Antibody designs against a phage head-tail connector protein

The target is a phage head-tail connector protein from Bacillaceae.

Target sequence: MEVQQVKDILTIKNDKHDVYLTAVLPLFEEKIKKRANNRFLNKDGTEELPVDLQHTLAKWIEWDMNTKAGLESRRMGDVSYNYDNEMPDFVKRDIAPHRKLRFV

Starting antibody, with heavy (HC) and light (LC) chains each numbered sequentially: VH: EVQLQQSGPELVKPGASVKMSCKASGYTDPTDVIHWNKQSHGKSLEWIGYIFPGFGLTGYNHKFKGKATLTVDKSSSTAYMDVRTLTSEDSAVYYCGRRQGPATIYWGQGTTLTVSS VL: DVLMTQTPLSLPVSLGDQASISCRSSQTLLRYTSDNFLEWYLQKPGQSPKLLIYKVSNRASGVPDRFSGSGSGTDFTLKISRVEAEDLGVYYCFQFSLTPSTFGGGTKLEIK

All structures and binding effects here come from prediction, not laboratory tests.

In step 1, the modeled complex suggests that HC T31H + HC F55I + LC R31K + LC T33Y loosens binding versus the parent, the best design so far. In the parent, HC T31 rests against target H17 and Y20, HC F55 against target Y20, M65, K68 and A69, and LC T33 against target V3. Bulkier rings at HC 31 and LC 33 may crowd those contacts, but the variant cannot be placed reliably, so the cause is uncertain.

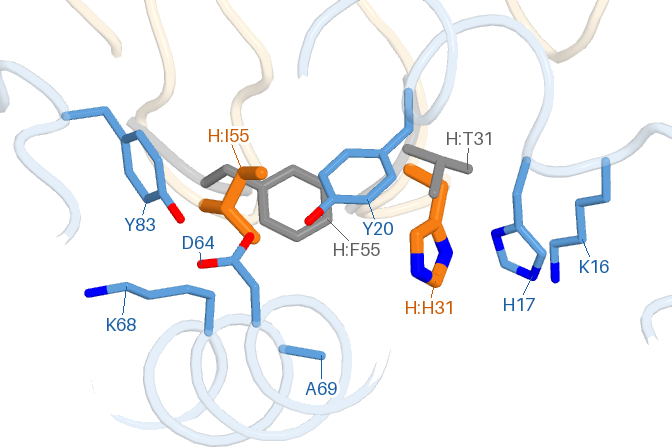
HC F55I + HC T31H near target H17, Y20, K68 and A69, with old side chains gray, new ones orange and target residues blue. Only one of the repeated predictions is pictured each time, with dashes for its possible hydrogen bonds; the description keeps to bonds found in a majority of the models.

In step 2, if the binder takes HC T31S + HC G54N + HC F55I + LC F37Q, its complex is predicted to form less readily. No dependable pose emerges. Glutamine replaces a ring lying against target D18 and T22, and branched isoleucine may again cover less of the patch around target Y20 than HC F55 does.

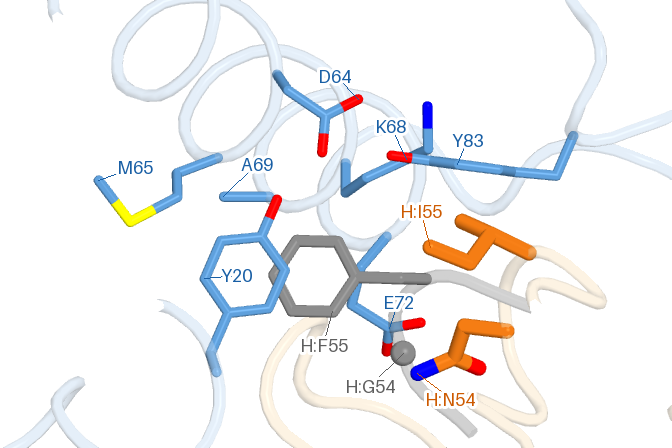
HC F55I + HC G54N beside target Y20, M65, K68 and A69.

In step 3, HC G54T + LC L30M + LC R31K + LC F96L enhances predicted affinity and becomes the parent. In CDR-H2, glycine only grazes target K68, whereas threonine has a side chain to set against target A69. LC L96 keeps the contact with target V19. LC K31 still brushes target E2, while LC M30 no longer does. The added threonine contact is a plausible contributor, though no swap is isolated.

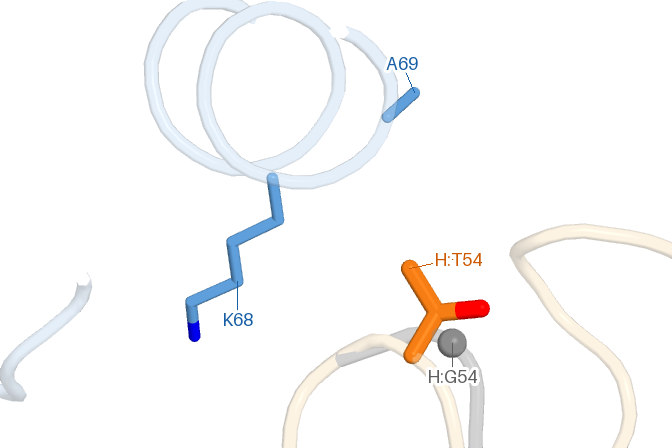
HC G54T beside target K68 and A69.

In step 4, the prediction places HC G101I + LC Y32F far below the parent, with no trustworthy pose. HC G101 skims target K16 and V19, where isoleucine may not fit. LC Y32 lies against target L25 and P26 and shares a backbone hydrogen bond with target V3. Phenylalanine could in principle keep these contacts, so they do not show why losing the hydroxyl would matter.

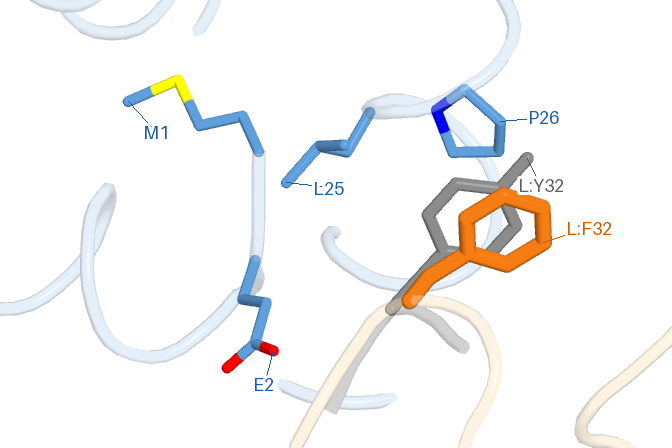
LC Y32F near target L25 and P26, overlaid on the parent's pose.

In step 5, modeling suggests that HC F55M + LC D35H + LC K55N greatly loosens binding. The variant's position is unresolved. It replaces the ring beside target Y20 and removes an acid near target D18, but also gives up the salt bridges from LC K55 to target D15 and D18. Neutral asparagine cannot supply that attraction, a possible reason for the drop.

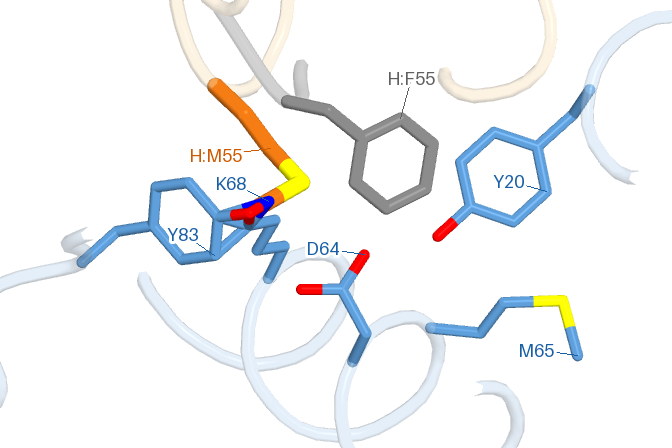
HC F55M near target Y20, D64, M65 and K68, overlaid on the parent's pose.

In step 6, with HC T54G + HC R99Q + HC I105Y + LC D35S, the complex is expected to form much less readily, and its geometry is uncertain. Glycine surrenders the side chain touching target A69, and glutamine shortens a residue resting on target V19. HC I105 has no lasting target contact, so tyrosine there might act by reshaping CDR-H3.

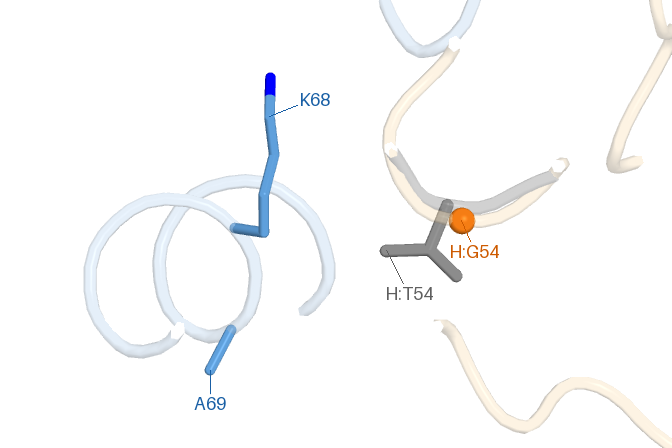
HC T54G beside target K68 and A69.

In step 7, HC T54Y + LC L96I + LC S97I sharply reduces predicted affinity and leaves no credible pose. Tyrosine may be too large beside target A69, while the isoleucines bring branching close to the CDR-L3 backbone, next to target V19 and T22.

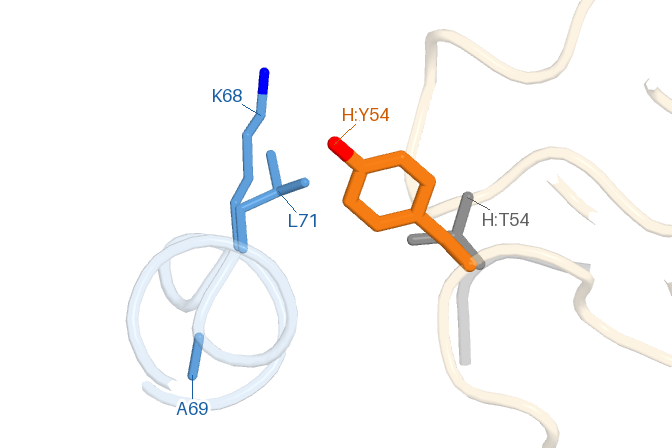
HC T54Y near target K68, A69 and L71.

In step 8, the calculation puts HC V33S + HC F55M + LC D35S above the parent, and this design carries forward. LC S35 has no steady target contact, but removing aspartate plausibly relieves repulsion from target D18. Flexible HC M55 keeps target Y20 and M65, though not D64 and K68, and HC S33 grazes target V19 as valine does. HC F55M and LC D35S are thus acceptable in this combination, which shifts suspicion in steps 5 and 6 toward their companions.

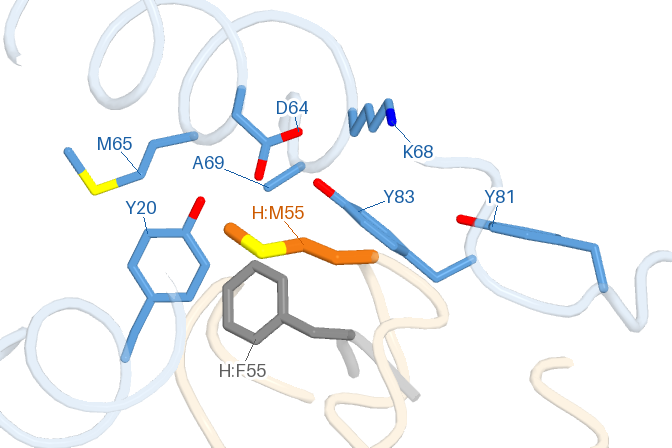
HC F55M beside target Y20, D64, M65 and K68.

In step 9, the model suggests that HC Y27I + HC T31I + HC F52Q + HC P102T loosens binding severely, with no convincing pose. Isoleucine cannot make the side-chain hydrogen bond that HC T31 now forms with target H17. Polar glutamine seems a poor replacement for the HC F52 ring spanning target V19, Y20 and A23. The rigid proline against target D15 also goes, while HC Y27 has no steady contact to lose.

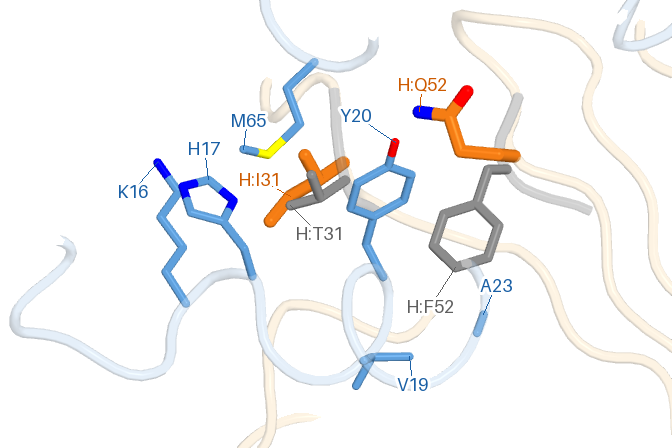
HC T31I + HC F52Q near target H17, V19, Y20 and A23, overlaid on the parent's pose.

In step 10, given HC G101S + HC P102I + LC Y32F + LC L96V, the complex is predicted to form far less readily and cannot be positioned with confidence. Replacing both glycine and proline may distort CDR-H3 beside target D15 and K16, and valine may fall short of target V19. As in step 4, LC Y32F accompanies a change at HC 101, so their effects remain entangled.

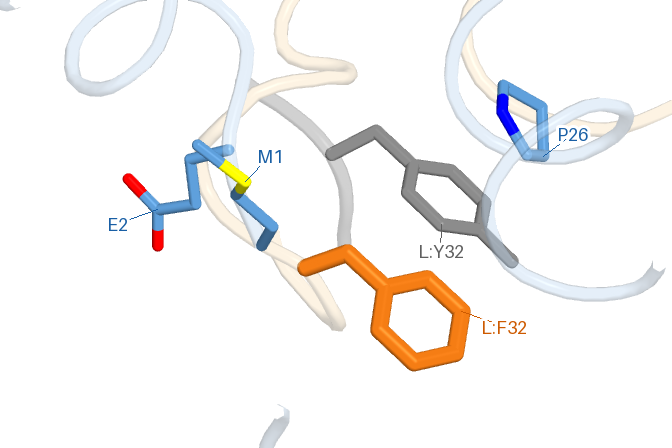
LC Y32F near target M1, E2 and P26, overlaid on the parent's pose.

In step 11, HC D29S + HC G56N raises predicted affinity and becomes the parent. Glycine only skims target N82 and Y83, but asparagine's amide hydrogen-bonds to the backbone of target Y83, and neighboring HC L57 now meets target Y20. These gains may outweigh the lost salt bridge to target K16, which HC S29 merely brushes.

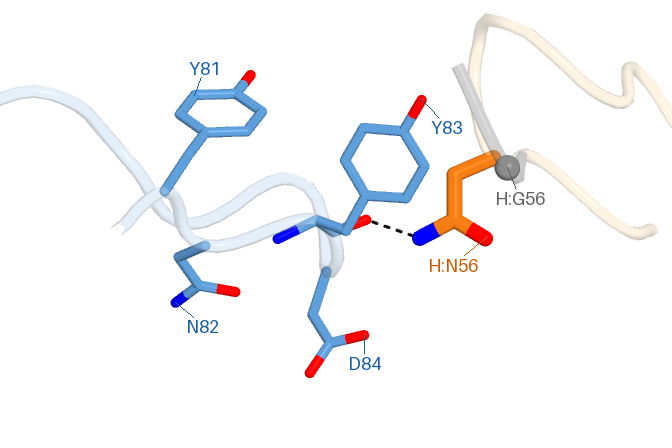
HC G56N beside target Y81, N82, Y83 and D84.

In step 12, the prediction places HC A103S + LC F37L about level with the parent, which stays. Leucine keeps target T22 but loses the ring's contacts with target D18 and V19, and LC Y32 loses target L25. HC 103 stays clear of the target. The contacts do not explain why these losses cost so little.

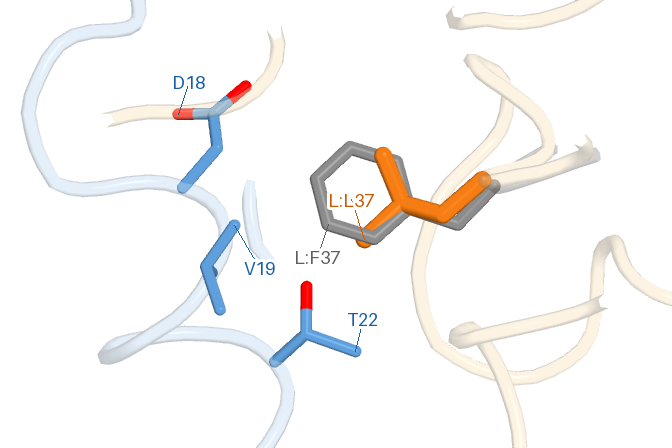
LC F37L beside target D18, V19 and T22.

In step 13, the modeled complex suggests that LC S34G + LC F37M leaves binding roughly unchanged, so the parent stays. Glycine loses the serine's hydrogen bonds to target E2, and methionine only grazes target V19 and T22, while HC L57 gains target V24. Neither the ring nor those bonds appears essential.

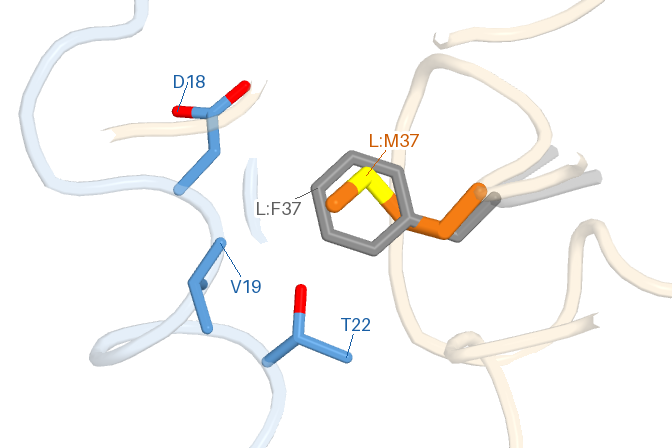
LC F37M beside target D18, V19 and T22.

In step 14, with HC Y50F + HC F52L + HC G101T + LC S97G, the complex is expected to form much less readily, without a reliable pose. Both HC aromatics touch target A23, and leucine offers less surface to target V19 and Y20. HC G101 is also replaced again, so the rings cannot be singled out.

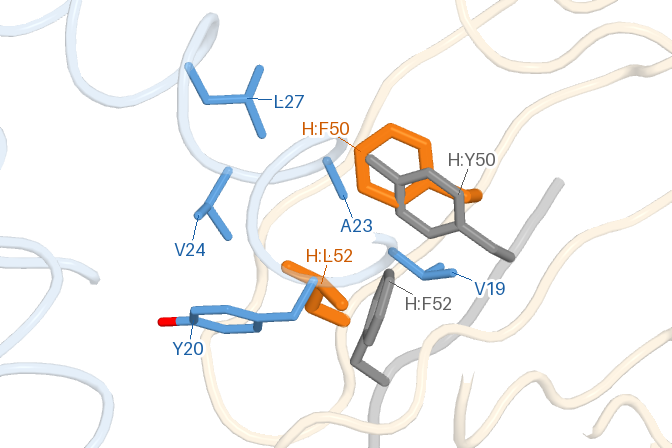
HC F52L + HC Y50F near target V19, Y20 and A23.

In step 15, HC M55F + HC N56G + LC L96A greatly reduces predicted affinity, and the pose shifts. Phenylalanine keeps target Y20 and K68, but loses methionine's contacts with target D64 and M65 and the backbone hydrogen bond to target K68. Glycine forfeits the bond to target Y83, and alanine leaves target V19. HC P30 and T31 release target A69 and H17, and new CDR-L1 contacts with target E2 evidently fail to compensate.

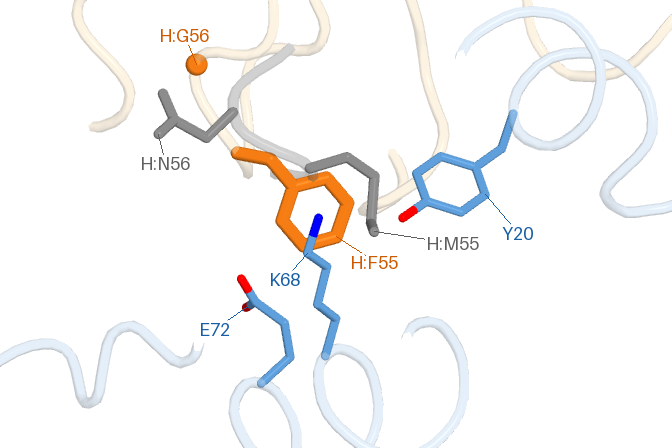
HC M55F + HC N56G near target Y20, K68 and E72, with the parent overlaid on the new pose.

The best design comes from step 11 and retains the swaps of steps 3 and 8. It is predicted to bind far better than the start, with a moderately confident interface.

Final sequence: VH: EVQLQQSGPELVKPGASVKMSCKASGYTSPTDSIHWNKQSHGKSLEWIGYIFPTMNLTGYNHKFKGKATLTVDKSSSTAYMDVRTLTSEDSAVYYCGRRQGPATIYWGQGTTLTVSS VL: DVLMTQTPLSLPVSLGDQASISCRSSQTLMKYTSSNFLEWYLQKPGQSPKLLIYKVSNRASGVPDRFSGSGSGTDFTLKISRVEAEDLGVYYCFQLSLTPSTFGGGTKLEIK

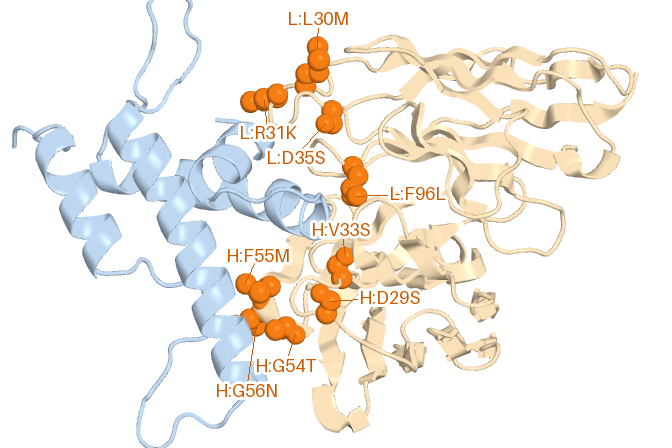
The final complex, with the target pale blue, the binder pale orange and changed side chains as orange spheres.

The predictions favor covering the target's helical patch at V19, Y20, A23 and M65 with aromatics at HC 50 and 52, methionine at HC 55 and leucines at HC 57 and LC 96. Around it, they favor hydrogen bonds from HC T31 to target H17, HC N56 to target Y83 and the LC Y32 backbone to target V3, plus a compact threonine at HC 54, which ends up against target E72. Charges are best matched, with HC K74 at target E72, LC K55 at target D15 and D18, and no acid at LC 35. LC 37 tolerates leucine or methionine. The predictions discourage replacing HC F52, G101 or P102, or trimming LC L96, although each warning rests on combined swaps.